Scientist: The target is a SlyX family protein from a Treponema species: MHTNISKIDRSPLPQFEIAAHRQASIRLCASLVKKAAIDYNLKTARDKELSTDIEIEKRIVALETKLAYLEDFVNQLQDVSVVHSKSIDGITAQCKAMSEKLRELADAAEEIPNRMPPHY

The starting design is an 84-residue minibinder: SNSKRRILKRIYRLIIRIYNLRIQLGNMKLNQMRAQKRRAEELGPMAASEAELRQMQRDIEEQEGKIANLKAARQIVREKLAAV

Here is the predicted structure of the unmutated complex.
């Protein structure tokens, strides 16, 4: 294994336990959402689908806004002659976290009910 | 659905932008590492041993590999976007 973790990580020990607890919580939350959807009658199904779309879109916009800020900040760092390794590592960690959240949103988006018109 | 396709395309475009940023950051770090090695070489053998220069070169090559891996992962996401 050649993962270079020689840099000081800002996260406190134990980072693996924190990530594992977050993953377990995400799975439980998804399971509870699915159970709640089964308990609702059919008349609320369309409203719940629309609410899910709106919630996903709100989270996407928040991530877009943060990404635009980070892109601008990195461009500013690149323009100066001095670049700090700690700043690079910190922004890299934020990028990895944002990618993880986006993959979770993609998984949630796959669960959006298909109202697809017939394919011809 | 059209809404589902639009949302997925938007997500994949954002992931690609994040890979672009990670590659940019990786190149900035690589440039620092190369500058550090060049400076050590210019100061002569008393400033950096042969073993130290080899370690700097290995670290540079490892960083190059990380960047190549990011580019490969970005290409996989580009292909997912095209398939949506």
């Amino acid at each position: 294994m050649h993962t270079n973790i020689s840099k000081i990580d800002r996260s406190p020990l134990p980072q693996f336990e924190i990530a594992a607890h977050r993953q377990a919580s995400i799975r439980l939350c998804a399971s509870l959402v699915k159970k709640a959807a089964i308990d609702y009658n059919l008349k609320t199904a369309r409203d719940k689908e629309l609410s899910t779309d709106i919630e996903i879109e709100k989270r996407i916009v928040a991530l877009e806004t943060k990404l635009a800020y980070l892109e601008d900040f990195v461009n500013q760092l690149q323009d100066v002659s001095v670049v700090h390794s700690k700043s690079i590592d910190g922004i890299t960690a934020q990028c990895k976290a944002m990618s993880e959240k986006l993959r979770e949103l993609a998984d949630a988006a796959e669960e959006i009910p298909n109202r697809m018109p017939p394919h011809y | 659905s059209n809404s589902k396709r639009r949302i997925l395309k938007r997500i994949y475009r954002l992931i690609i932008r994040i890979y672009n940023l990670r590659i940019q950051l990786g190149n900035m770090k690589l440039n620092q590492m190369r500058a550090q090695k060049r400076r050590a070489e210019e100061l002569g053998p008393m400033a950096a041993s042969e073993a130290e220069l080899r370690q700097m070169q290995r670290d540079i090559e490892e960083q190059e590999g990380k960047i190549a891996n990011l580019k490969a992962a970005r290409q996989i996401v580009r292909e997912k976007l095209a398939a949506v």

Where do they meet?

Colleague: The binder's first helix lies against a helical target surface, where hydrophobic Ile60, Leu67, Val74 and Leu102 are bordered by acidic Glu57, Glu64 and Glu71. All structures and outcomes here come from a computational model, with no assay behind them.

Scientist: What happens with the binder replacements Ile7Leu, Arg17Tyr and Glu62Thr?

Colleague: Ile7 grazes the target, Arg17 touches target Leu67 and forms a salt bridge with Glu71, and Glu62, on the binder's second helix, has no lasting contact. Predicted binding is far weaker, with no reliable pose. Losing the bridge may matter, but the replacements cannot be separated.

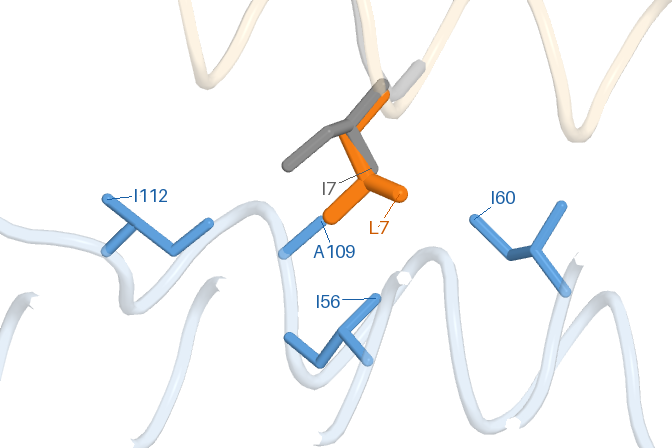
Ile7Leu is shown near target Ile56, Ile60, Ala109 and Ile112, with the old side chain gray, the new orange and target residues blue. Dashes in these pictures mark polar contacts in a single prediction; the text follows the consensus of the predictions, so the two can differ.

Scientist: And Met28Tyr, where methionine rests against target Leu77 and Gln78?

Colleague: The modelled interaction is about the same. The binder shifts, tyrosine meets target Ser81, and binder Arg38 pairs with target Asp89, perhaps offsetting the lost packing.

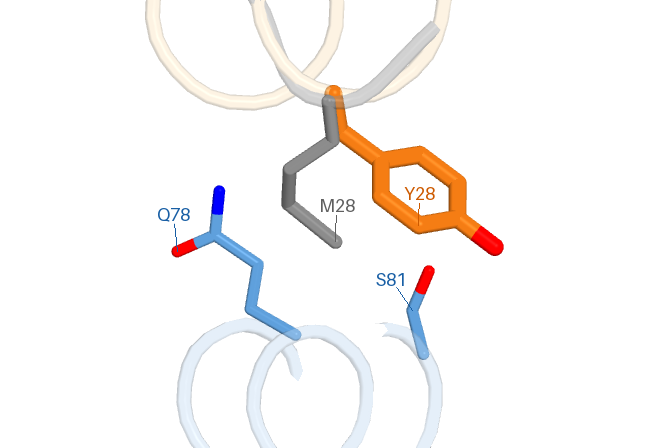
Met28Tyr is shown with target Gln78 and Ser81.

Scientist: What about Lys4Val, Leu21Glu and Leu25His together?

Colleague: Lys4 pairs with target Glu110, while the leucines cover a patch including target Leu70, Val74 and Ile88. This mutant is predicted to bind far worse and cannot be placed with confidence. Burying polar groups, including an acid beside target Glu71, is a plausible cause.

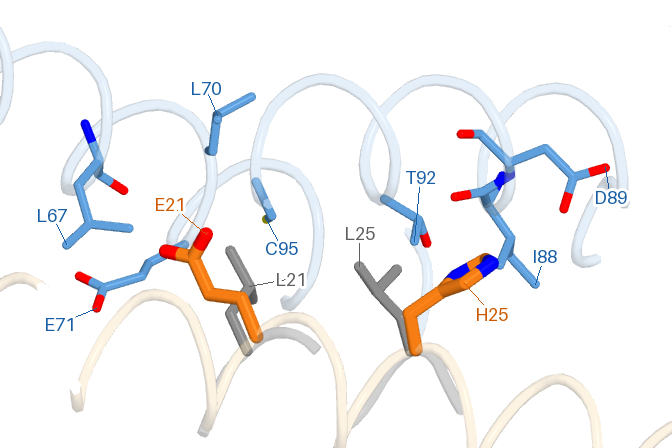
Leu21Glu and Leu25His appear among target Leu70, Glu71, Ile88 and Cys95.

Scientist: Binder Ile15 touches target Leu102. How does Ile15Met fare?

Colleague: It comes out behind in the prediction. Methionine still reaches Leu102, and some contacts form elsewhere, but binder Arg10 loses its bridge to target Glu57, which may outweigh them.

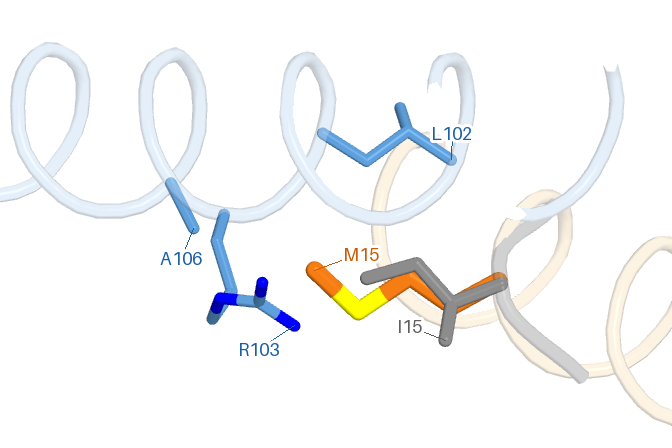
Ile15Met is drawn beside target Leu102, Arg103 and Ala106.

Scientist: What does Arg17Lys do, at the contact with target Leu67 and Glu71?

Colleague: Predicted binding is weaker. Lysine keeps the packing but loses the salt bridge, suggesting that positive charge needs arginine's reach or shape here.

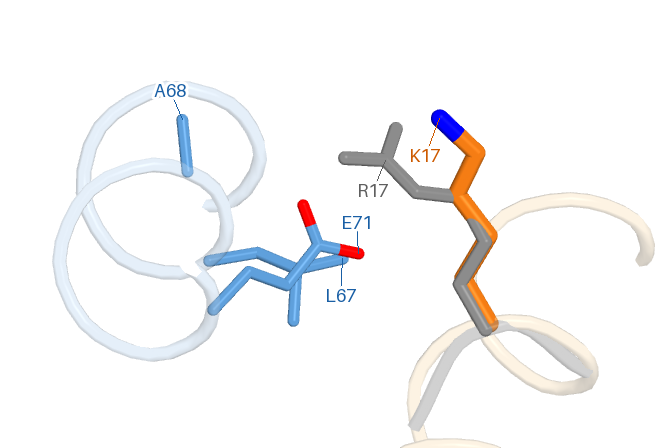
Arg17Lys is shown with target Leu67, Ala68 and Glu71.

Scientist: And Arg17Ser, facing those same residues?

Colleague: That mutant is less likely to bind, by the model, and its pose is uncertain. Serine is probably too short for either contact.

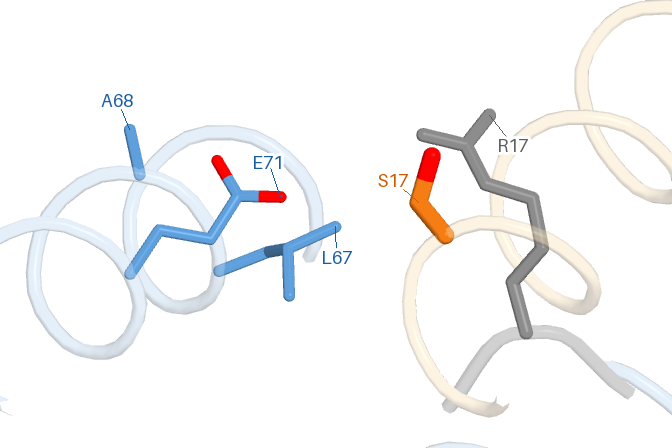
Arg17Ser is shown with target Leu67, Ala68 and Glu71.

Scientist: How about Met28Leu, at the methionine against target Leu77 and Gln78?

Colleague: The modelled interaction gets stronger, so this becomes the best design so far and the base for what follows. Leucine lies against target Gln78 and Ser81. Being less flexible than methionine, it may cost less to hold in place.

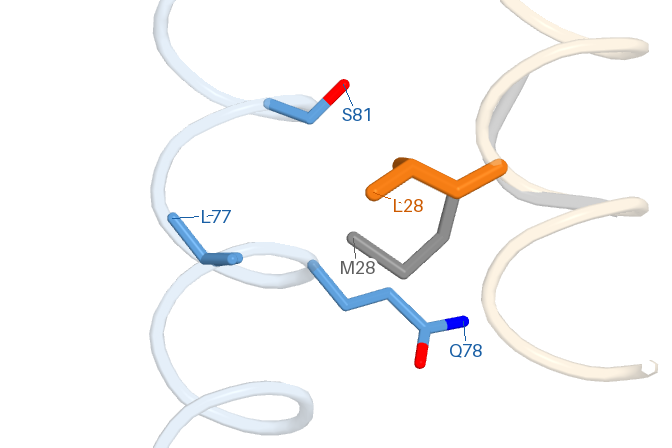
Met28Leu appears beside target Leu77, Gln78 and Ser81.

Scientist: In that design, Gln32 hydrogen-bonds to target Ser81. What does Gln32Arg do?

Colleague: Predicted binding is much weaker. Arginine only brushes target Val83 and Ser85, the pose moves, and binder Arg39 loses its hold on target Ser85 and Ile88. The longer side chain may not fit where glutamine does.

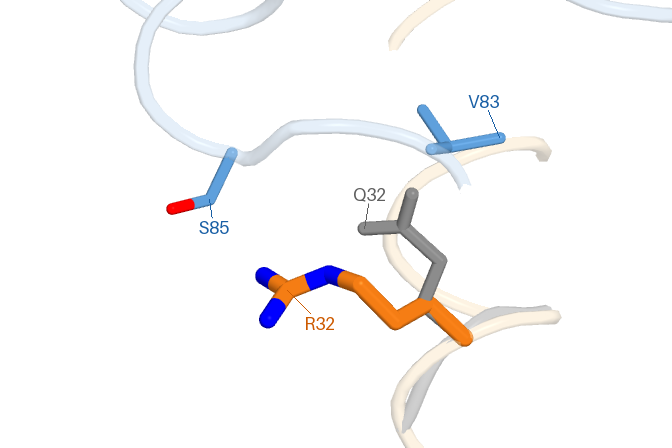
Gln32Arg is drawn with target Val83 and Ser85.

Scientist: Binder Arg10 touches target Ile60 and pairs with Glu64. What about Arg10Ala?

Colleague: It falls far behind in the prediction. Alanine hardly reaches Ile60 and cannot form the bridge. The binder shifts and loses distant hydrogen bonds to target Ser81 and Ser85, so position 10 may help align the whole helix.

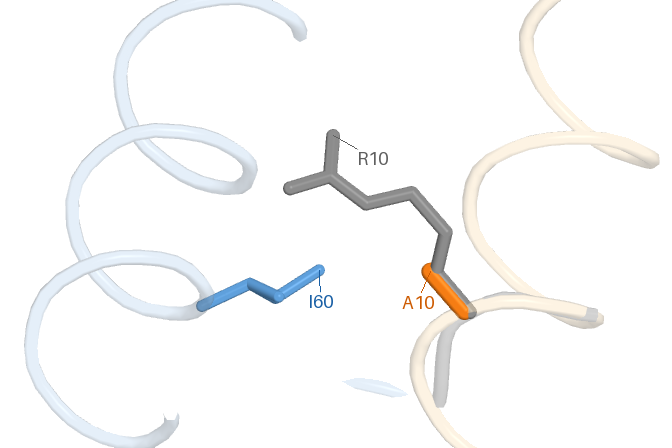
Arg10Ala is shown beside target Ile60.

Scientist: What comes of combining Leu14Val, Arg17Met and Leu25Ile?

Colleague: Leu14 sits against target Leu63, Glu64 and Leu67, Arg17 bridges to target Glu71, and Leu25 touches target Val74. The mutant is predicted to bind far worse. Valine retains only Glu64, methionine keeps Leu67 without the bridge, and isoleucine still meets Val74. The single replacements at 17 make the lost bridge a likely contributor.

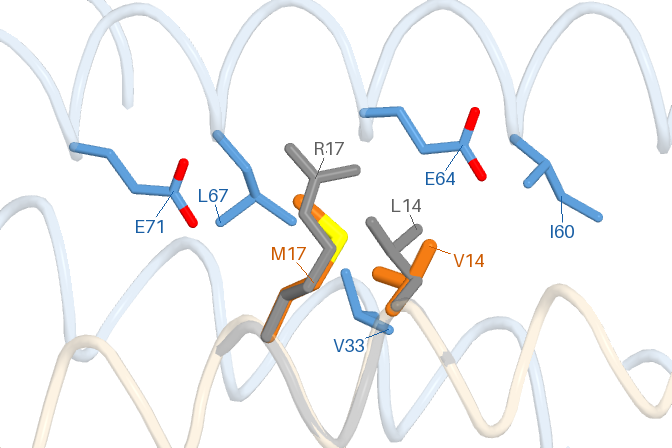
Leu14Val and Arg17Met appear with target Ile60, Glu64, Leu67 and Glu71.

Scientist: And Leu14Ser, Gln32Glu and Arg39Ala?

Colleague: Leu14 and Gln32 start with the contacts already described. Arg39 hydrogen-bonds to target Ser85, lies across Ile88 and Thr92, and pairs with Asp89. The modelled interaction gets far weaker. Serine contacts target Tyr40 and Glu64, glutamate pairs with target Arg22, and alanine makes little contact. These new partners suggest a rearranged interface that fails to repay the losses.

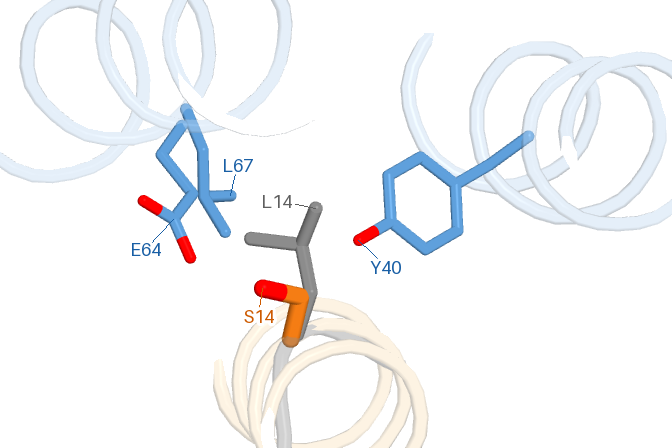
Leu14Ser is drawn with target Tyr40, Glu64 and Leu67.

Scientist: How do Ile11Val, Arg17Asn and Leu28Tyr do together?

Colleague: Ile11 touches target Ile60, Arg17 holds target Leu67 and Glu71, and Leu28 meets target Gln78 and Ser81. By the model, this mutant is much less likely to bind, and no dependable pose emerges. Tyrosine at 28 is tolerated in the starting design, so suspicion falls more on losing Arg17, without proof.

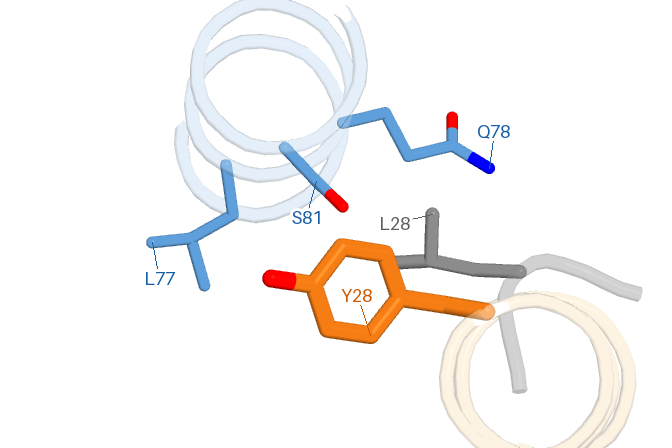
Leu28Tyr is shown with target Leu77, Gln78 and Ser81.

Scientist: What about Arg10His, Leu28Met and Arg39Gln, whose old partners include target Glu64, Ser81 and Asp89, respectively?

Colleague: Predicted binding is essentially unchanged. Histidine touches target Ile60 and hydrogen-bonds to Glu64, perhaps standing in for arginine. Methionine meets target Leu77 and Gln78, while glutamine keeps only Thr92. The contacts don't explain why the losses at 39 are tolerated.

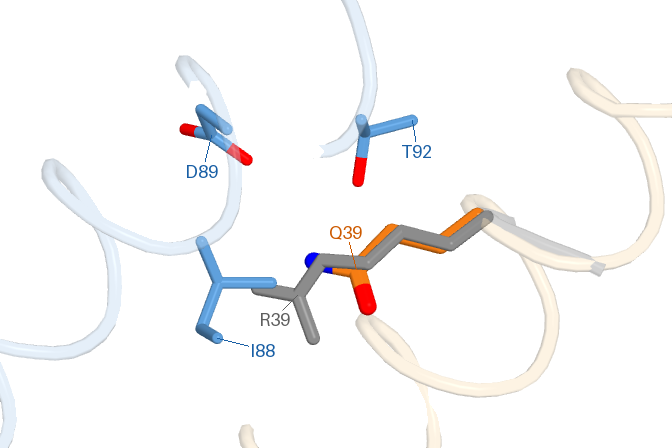
Arg39Gln appears beside target Ile88, Asp89 and Thr92.

Scientist: And Arg39Ala alone, where arginine spans target Ser85 to Thr92?

Colleague: It is predicted to bind worse. Alanine touches only Thr92, and binder Gln32 loses its bond to target Ser81. Binder Arg38 takes over target Asp89, apparently without fully compensating.

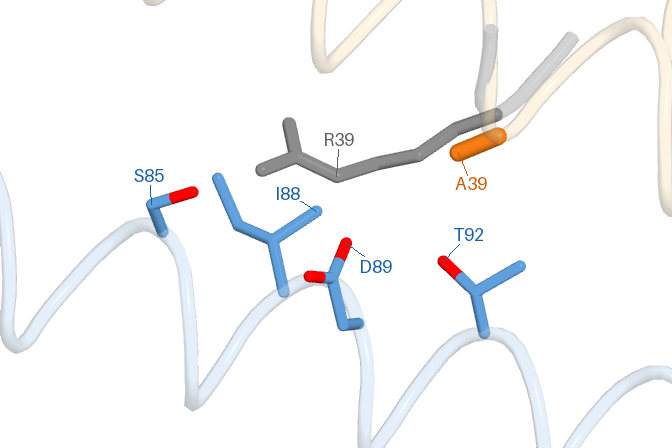
Arg39Ala is drawn with target Ser85, Ile88, Asp89 and Thr92.

Scientist: With binder Leu28 in place, Arg17 still contacts target Leu67 and Glu71. What does Arg17Lys do here?

Colleague: The modelled interaction gets much weaker. Lysine again keeps Leu67 but misses Glu71, which supports a need for arginine's longer, forked side chain.

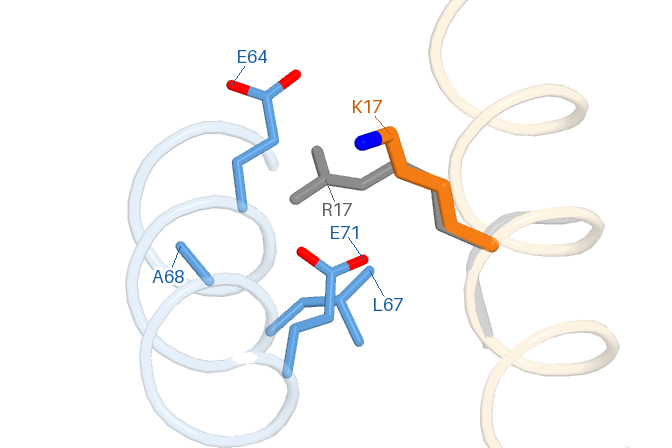
Arg17Lys appears among target Glu64, Leu67, Ala68 and Glu71.

Scientist: How about Leu14Val, Gln24Lys and Leu28Met?

Colleague: Leu14 covers target Leu63, Glu64 and Leu67, Gln24 touches target Val74 and hydrogen-bonds to Asn75 and Gln78, and Leu28 meets target Gln78 and Ser81. The mutant comes out ahead in the prediction, and all three replacements carry forward. Valine keeps only Glu64, lysine preserves glutamine's contacts, methionine meets target Leu77 and Gln78, and binder Arg38 pairs with target Asp89. Added positive charge may suit this acidic surface, but no single replacement can be credited.

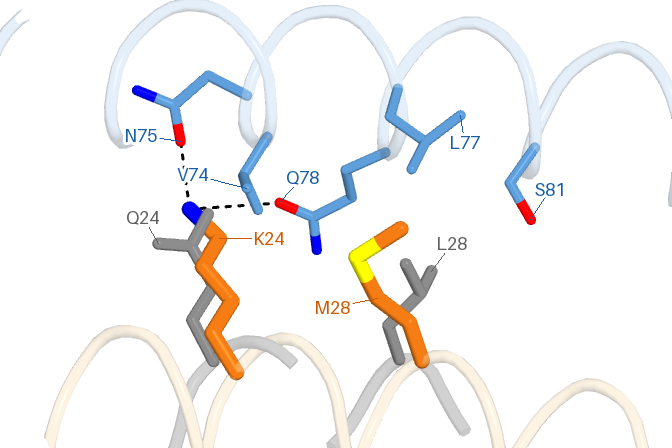
Gln24Lys and Leu28Met are shown with target Val74, Asn75, Leu77, Gln78 and Ser81.

Scientist: And Arg6Ser, Met28Ile and Gln55Arg on that design?

Colleague: Arg6 pairs with target Glu57, Met28 touches target Leu77 and Gln78, and Gln55, on the binder's second helix, has no consistent partner. Predicted binding is stronger, so these are kept. Isoleucine rests on Gln78, neither Ser6 nor Arg55 holds the target steadily, and binder Val14 gains target Leu67. The helix may seat better, though the contacts leave the cause open.

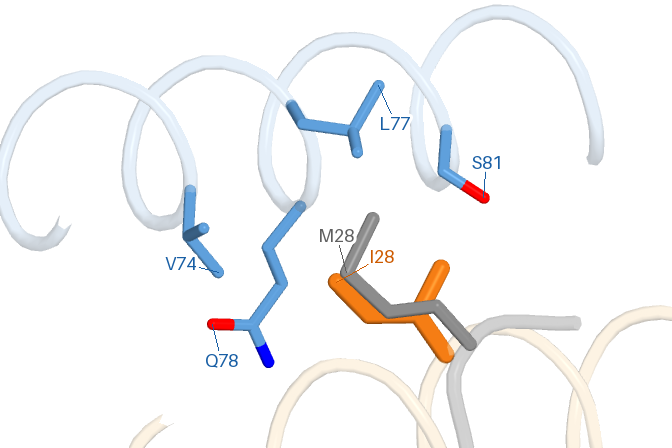
Met28Ile is drawn with target Val74, Leu77, Gln78 and Ser81.

Scientist: Which design is best overall?

Colleague: The one carrying Arg6Ser, Leu14Val, Gln24Lys, Met28Ile and Gln55Arg, which has a confidently modelled interface and is predicted to bind far better than the start: SNSKRSILKRIYRVIIRIYNLRIKLGNIKLNQMRAQKRRAEELGPMAASEAELRRMQRDIEEQEGKIANLKAARQIVREKLAAV

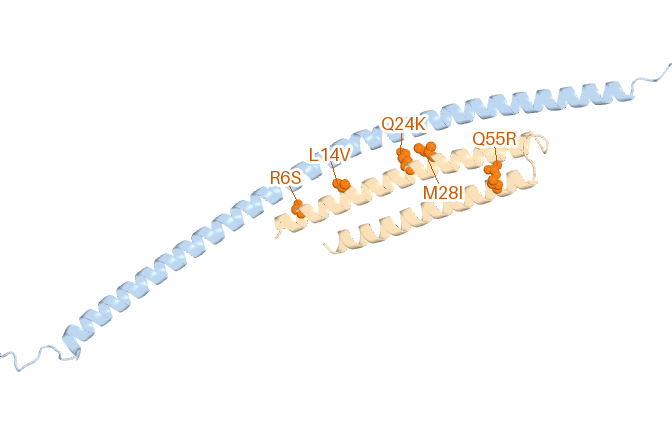
The final complex has the target pale blue, the binder pale orange and side chains changed from the start as orange spheres.

Scientist: So what does this target want from a binder?

Colleague: The predictions favor a helix whose hydrophobic residues at 11, 14, 18, 21 and 25 follow target Ile60, Leu67, Leu70 and Val74, with an aliphatic side chain at 28 against Gln78. Alongside, they favor binder arginines at 10, 17 and 39 facing target Glu64, Glu71 and Asp89, although one combination tolerates His10 and Gln39. Binder Lys24 and Gln32 supply hydrogen bonds to target Asn75, Gln78 and Ser81.

They disfavor replacing binder Arg17, even with lysine, as well as alanine at 10 or 39, methionine at 15 and arginine at 32. Polar residues at 14, 21 and 25 also look unfavorable, though that evidence comes only from combined replacements.